Client: This site on a bacterial nucleotidyltransferase mixes acidic side chains, aromatic rings and exposed backbone. How can a nanobody cover the greasy parts without leaving polar groups stripped of water and unpaired?

The target sequence is: MTDTIRNKKQIIELLKQNDQKIKSFGVSKIGLFGSFVKNIQNKNSDIDLIVEFEEGEKSYSKFINLAFFLEELLGRKVDLLTDKSLSPHLGHYILNETEYVPL

The starting nanobody is: EVQLAESGGGLVEPGGSLRLSCAASGRISLIIEMGWGRQAPGKQRELVATIRYTGRTVYVDSVKGRFTISRDNAKNTVYLQMNSLKPEDTAVYYCNANGFDEDGDEEESWGQGTQVTVSS

Consultant: Initially, binder Arg52 and Arg56 form salt bridges with target aspartates, CDR1 and Phe100 lie against target Tyr60 and Phe63, and the framework covers target His89, Leu90 and Tyr93. All structures and binding effects here are predictions, and experiments might disagree. Each variant is compared with the parent, the best nanobody so far.

Client: What does Ile32Leu in CDR1 do?

Consultant: Predicted affinity decreases. Binder Ile32 rests against target Phe63, whereas the leucine variant cannot be placed reliably. The residues are isomers, so branching probably matters in this parent.

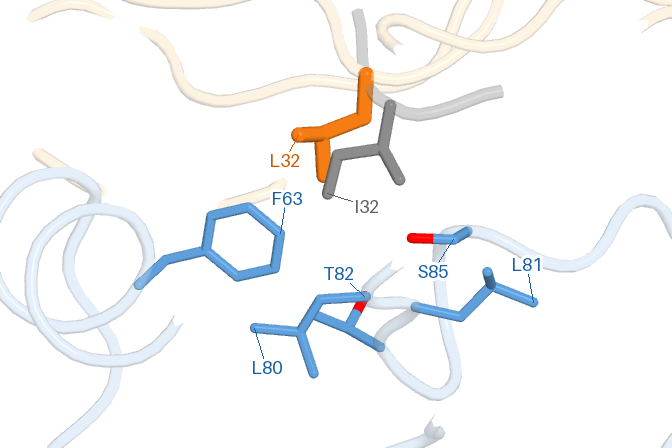
Ile32Leu is shown near target Phe63 and Leu81, with the old side chain gray, the new one orange and target residues blue. These views use one predicted model apiece and draw its polar contacts as dashes; the text follows the consensus of the predictions, so the two can differ.

Client: And Arg52Asn/Tyr53Arg/Glu108Asp?

Consultant: Predicted affinity decreases sharply, with no dependable binding geometry. In the parent's CDR2, Arg52 pairs with target Asp48 and Asp79, and Tyr53 hydrogen-bonds to the backbone of target Leu80. Glu108 in CDR3 bonds to target Ser87. Disrupting any of these could contribute.

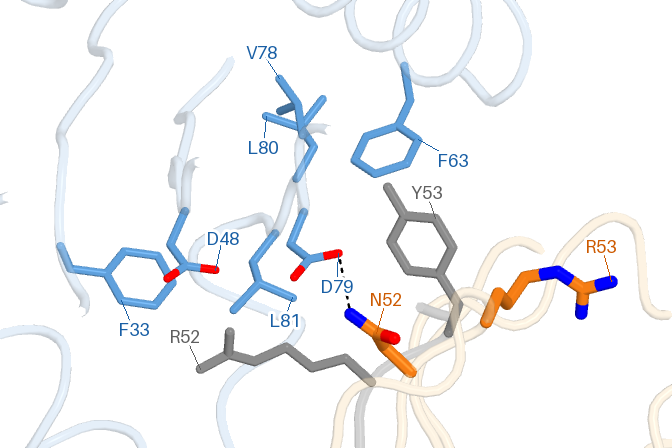
Arg52Asn and Tyr53Arg appear with target Asp48, Asp79 and Leu80.

Client: What about Val58Thr in CDR2?

Consultant: It decreases predicted affinity. Valine leans on target Tyr93, while threonine keeps no stable contact. A hydroxyl probably suits that ring less than a methyl does, and a new bond from binder Glu106 to target Lys84 does not compensate.

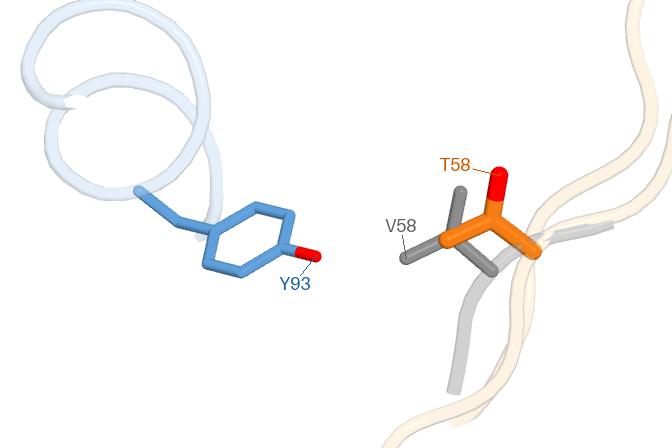
Val58Thr is drawn beside target Tyr93.

Client: How does Tyr53Phe fare?

Consultant: There is a large decrease in predicted affinity, and the complex becomes uncertain. Only the hydroxyl is removed, suggesting that its hydrogen bond to the backbone of target Leu80 anchors CDR2.

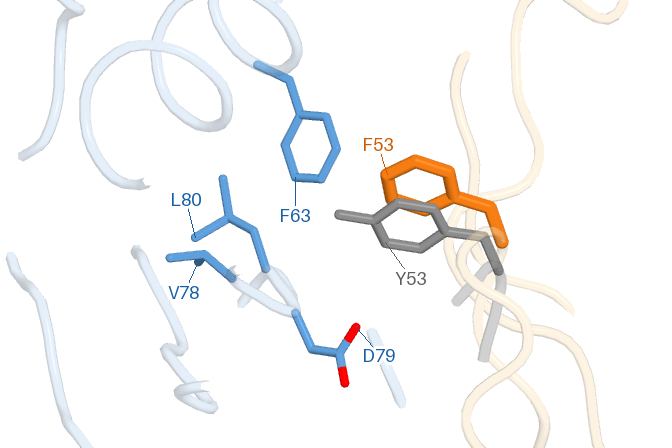
Tyr53Phe is shown with target Phe63 and Leu80.

Client: And Asn98Ile in CDR3?

Consultant: Predicted affinity decreases steeply. Asparagine sits against target Lys84, but the variant has no trustworthy placement. A branched, nonpolar side chain may fit poorly against this target helix.

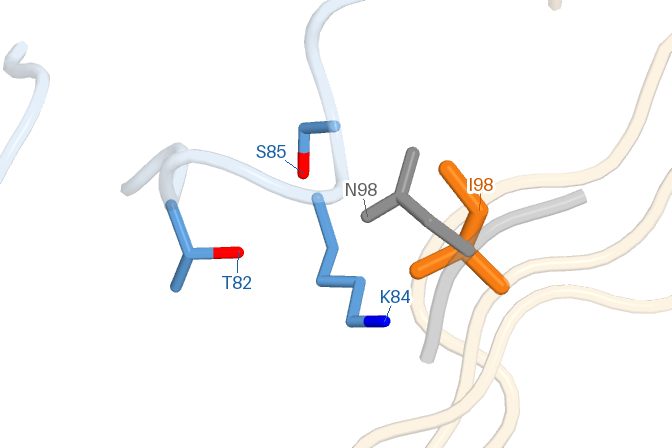
Asn98Ile appears near target Thr82, Lys84 and Ser85.

Client: What comes of Ser29Leu/Val58Ile/Gly104Asp?

Consultant: Predicted affinity is about unchanged, so the parent stays. Binder Leu29 meets target Tyr60 more fully than serine does. Asp104, replacing a loosely engaged CDR3 glycine, contacts target Ser59 and hydrogen-bonds to the backbone of target Tyr60. Binder Ile58, however, loses target Tyr93 and only grazes target Ile94. Gains and losses may cancel.

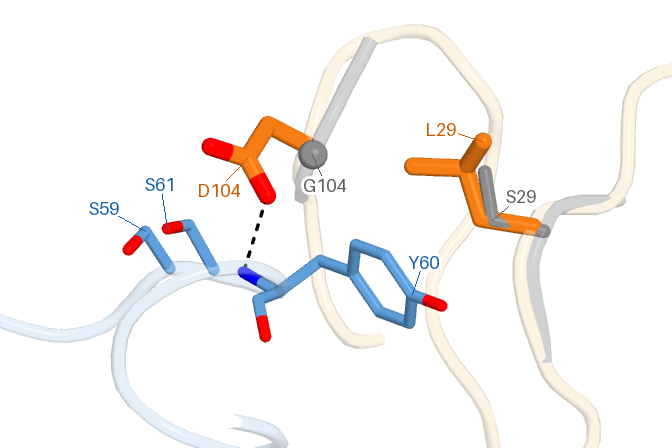
Gly104Asp and Ser29Leu are drawn with target Ser59 and Tyr60.

Client: And Asn98Asp/Phe100Tyr/Glu106Gln, all in CDR3?

Consultant: Predicted affinity decreases greatly, leaving no reliable complex. The parent's Asn98 touches target Lys84, its Phe100 lies against target Tyr60 and Phe63, and its Glu106 pairs with target Lys58. Either charge change or the added hydroxyl could be responsible.

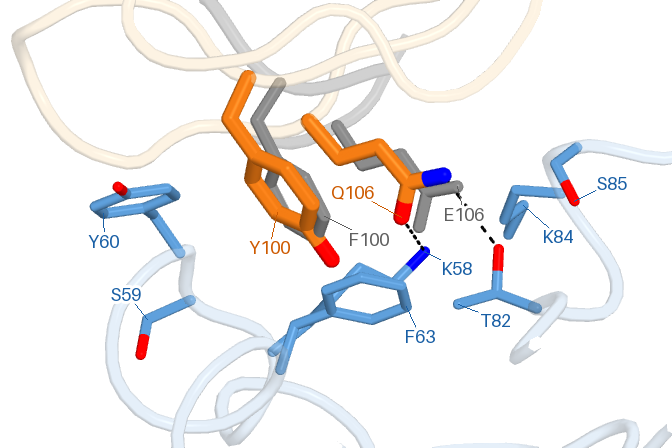
Phe100Tyr and Glu106Gln appear with target Lys58, Tyr60, Phe63 and Thr82.

Client: What about Gly104Asp alone?

Consultant: Predicted affinity increases, and this becomes the parent. Where glycine merely brushes the surface, aspartate contacts target Ser59 and bonds to the backbone of target Tyr60. Its carboxylate plausibly satisfies an exposed amide at the start of a helix. This also suggests that Ser29Leu/Val58Ile together mask its benefit.

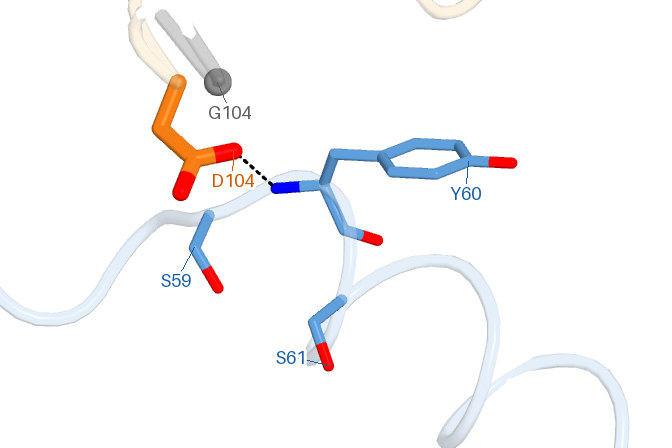
Gly104Asp is shown beside target Ser59, Tyr60 and Ser61.

Client: How does Ser29Arg/Leu30Phe/Glu108Asp compare?

Consultant: It increases predicted affinity, and all three mutations carry forward. Binder Arg29 and Phe30 contact target Tyr60, as their predecessors do in the parent, though Phe30 lacks leucine's contact with target Phe63. The shorter Asp108 loses the hydrogen bond to target Ser87. Larger, flat side chains may cover the tyrosine better, but the contacts do not clearly explain the gain.

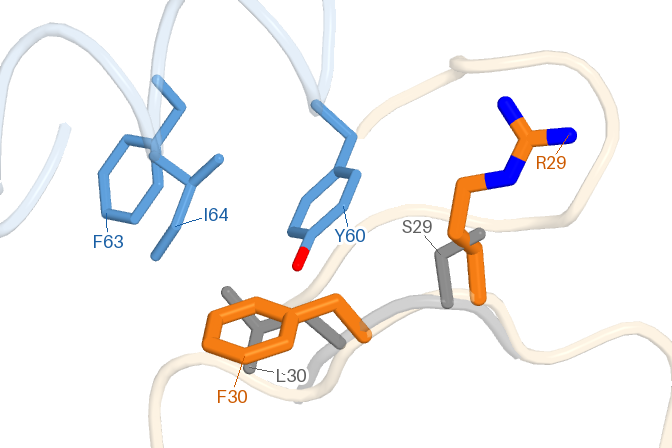
Leu30Phe and Ser29Arg are drawn near target Tyr60 and Phe63.

Client: And Arg56Lys/Phe100His/Asp104Asn?

Consultant: Predicted affinity decreases heavily, and the binding mode is unresolved. The parent's Arg56 bridges target Asp48 and Asp79, its Phe100 covers target Tyr60 and Phe63, and its Asp104 bonds to target backbone. These seemingly conservative swaps sacrifice a forked cation, hydrophobicity and a negative charge, with effects that cannot be separated.

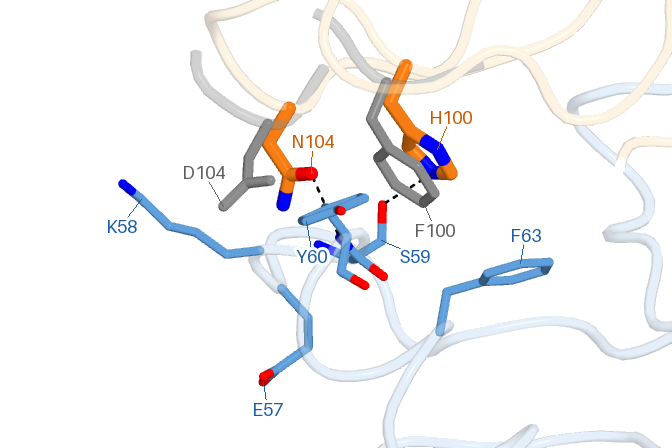
Phe100His and Asp104Asn appear with target Ser59, Tyr60 and Phe63.

Client: What happens with Ile32Pro/Tyr53Met/Asn98Lys?

Consultant: A large decrease in predicted affinity follows, without a credible complex. In the parent, Ile32 touches target Phe63, while Tyr53 and Asn98 hydrogen-bond to target Leu80 and Ser85, respectively. Losing the tyrosine hydroxyl could suffice, although proline may also distort CDR1 and lysine may crowd the interface.

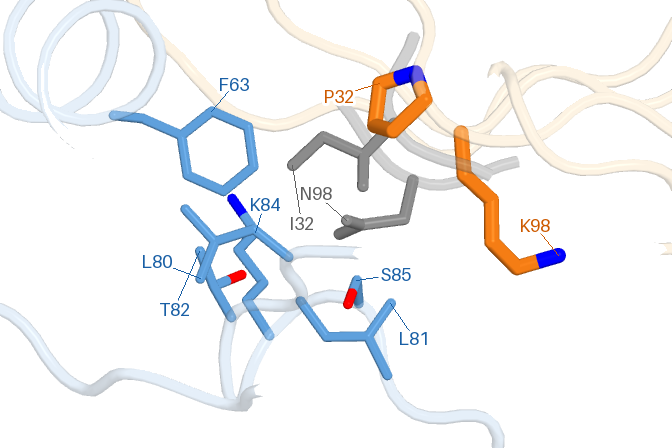
Asn98Lys and Ile32Pro are shown with target Phe63, Lys84 and Ser85.

Client: What does Ile32Leu do in this parent?

Consultant: Predicted affinity decreases. Both side chains reach target Phe63, so the contacts alone do not explain the difference.

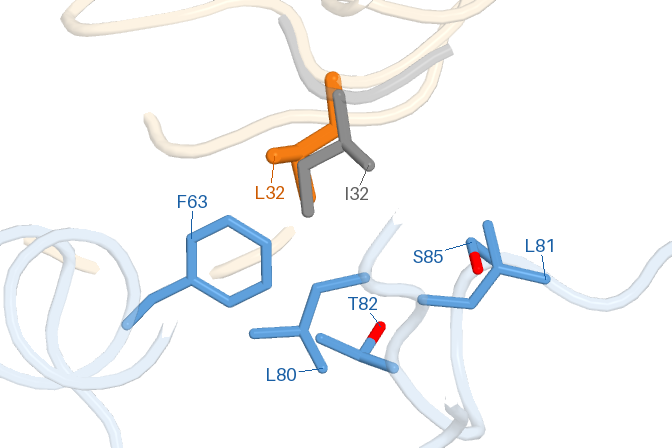
Ile32Leu is drawn near target Phe63 and Leu81.

Client: And the reversal, Asp104Gly?

Consultant: That decreases predicted affinity, so aspartate stays. Glycine only skims target Ser59 and Tyr60 and loses the backbone hydrogen bond, supporting the idea that this bond helps.

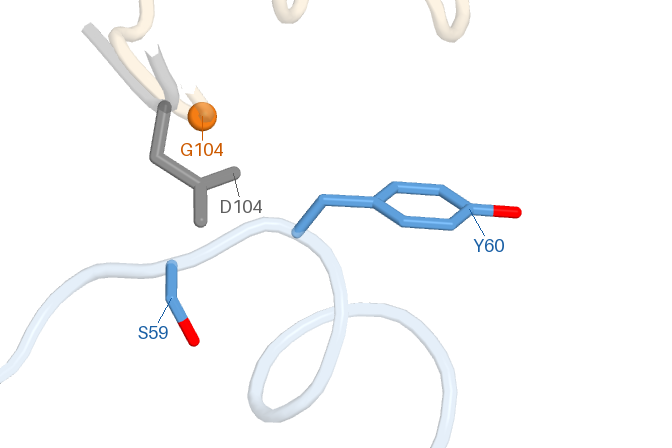
Asp104Gly appears beside target Ser59 and Tyr60.

Client: How about Glu33Ile/Asn98Gly/Glu107Ile?

Consultant: Predicted affinity increases, making this the parent. The new residues hardly touch the target, much like the old glutamates, and Gly98 gives up asparagine's bond to target Ser85. Elsewhere, binder Ile32, Val58 and Asn96 gain contacts with target Leu81, Tyr93 and Leu90, respectively, while binder Arg56 and Glu106 lose salt bridges to target Asp79 and Lys58. Shedding two charges and a side chain may let the nanobody settle differently, but no single mutation can take credit.

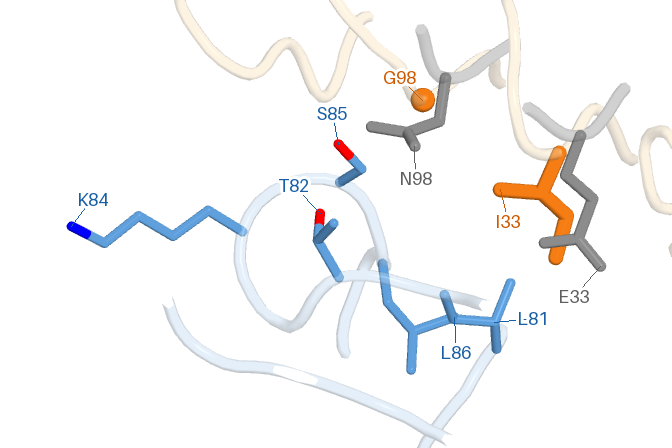
Asn98Gly and Glu33Ile are shown with target Lys84, Ser85 and Leu86.

Client: And Phe30Gly/Gly99Leu/Asp104Gly?

Consultant: Predicted affinity holds roughly level, and the parent is retained. The binder loses Phe30's packing against target Tyr60 and, in this parent, Phe63, along with hydrogen bonds from Gly99 to target Ser85 and from Asp104 to target Tyr60. Compensation may come from binder Tyr53 settling against target Leu80 and binder Arg56 regaining target Asp79.

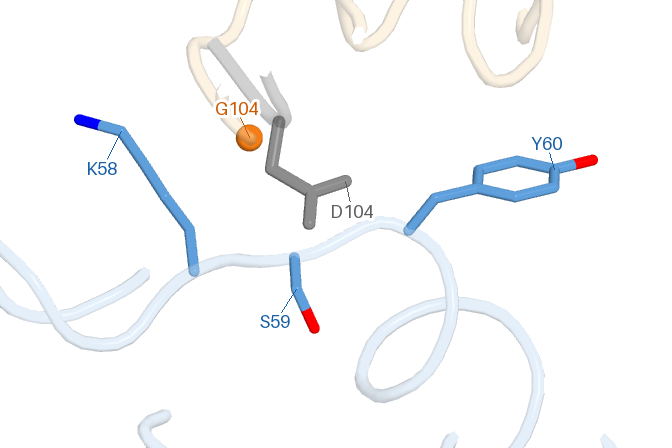
Asp104Gly is drawn with target Lys58, Ser59 and Tyr60.

Client: What does Tyr53Met/Gly98Glu/Glu106Gln give?

Consultant: Predicted affinity decreases sharply, and no convincing arrangement emerges. Methionine cannot reproduce tyrosine's bond to target Leu80, glutamate adds bulk and charge where glycine grazes target Ser85, and glutamine neutralizes a side chain lying against target Lys58 and Lys84. Each is a possible cause.

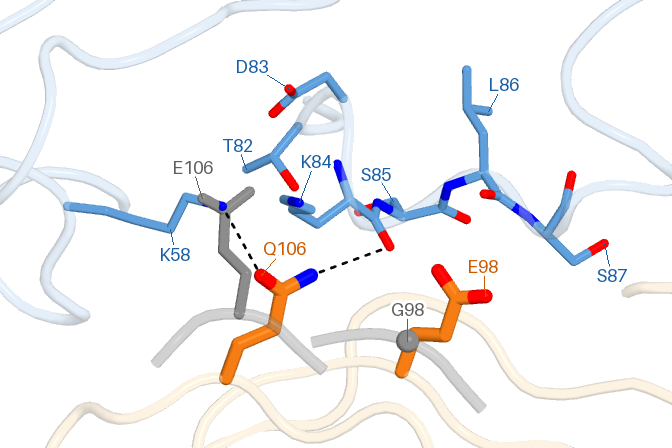
Glu106Gln and Gly98Glu appear near target Lys58, Thr82, Lys84 and Ser85.

Client: And Ile32Leu in the current parent?

Consultant: Predicted affinity is essentially unchanged, so isoleucine remains. Either residue contacts target Phe63 and Leu81. Binder Asp104 loses its bond to target Tyr60, but backbone bonds form with target Lys58 and Ser59, and binder Arg56 regains target Asp79. Leucine's cost apparently depends on its surroundings.

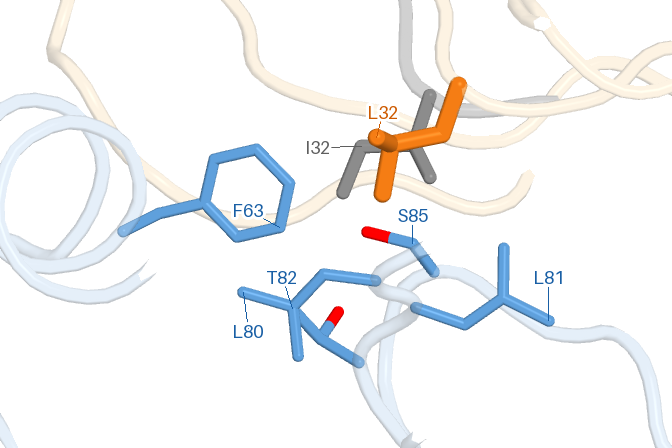
Ile32Leu is shown alongside target Phe63 and Leu81.

Client: Which design comes out best overall?

Consultant: The one carrying Ser29Arg/Leu30Phe/Glu33Ile/Asn98Gly/Gly104Asp/Glu107Ile/Glu108Asp. Its predicted affinity is far above the starting nanobody's, and its interface is confidently modelled.

Its sequence is: EVQLAESGGGLVEPGGSLRLSCAASGRIRFIIIMGWGRQAPGKQRELVATIRYTGRTVYVDSVKGRFTISRDNAKNTVYLQMNSLKPEDTAVYYCNAGGFDEDDDEIDSWGQGTQVTVSS

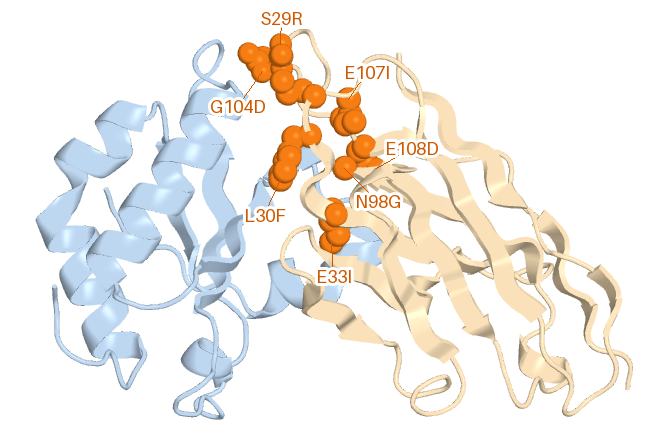
The whole complex shows the target in pale blue and the binder in pale orange, with side chains that differ from the start as orange spheres.

Client: So what does this target want from a binder?

Consultant: The predictions favor binder Tyr53 and Asp104 as hydrogen-bond partners for target backbone, and nonpolar Val58 against target Tyr93. Single mutations support all three, though other changes can offset losing Asp104.

Contacts and combined mutations suggest keeping binder Arg52 and Arg56 facing the target's aspartates, and binder Glu106 beside target Thr82. Hydrophobic binder residues at 30, 32 and 100 cover the patch around target Tyr60 and Phe63, with isoleucine the safer choice at 32. Framework Leu47 and Trp110 cover target Leu90, but are never varied.

At binder position 98, the predictions favor glycine or asparagine, since every variant with a bulkier or charged residue there fares much worse. They also argue against making position 58 polar and, most clearly, against removing the hydroxyl of binder Tyr53.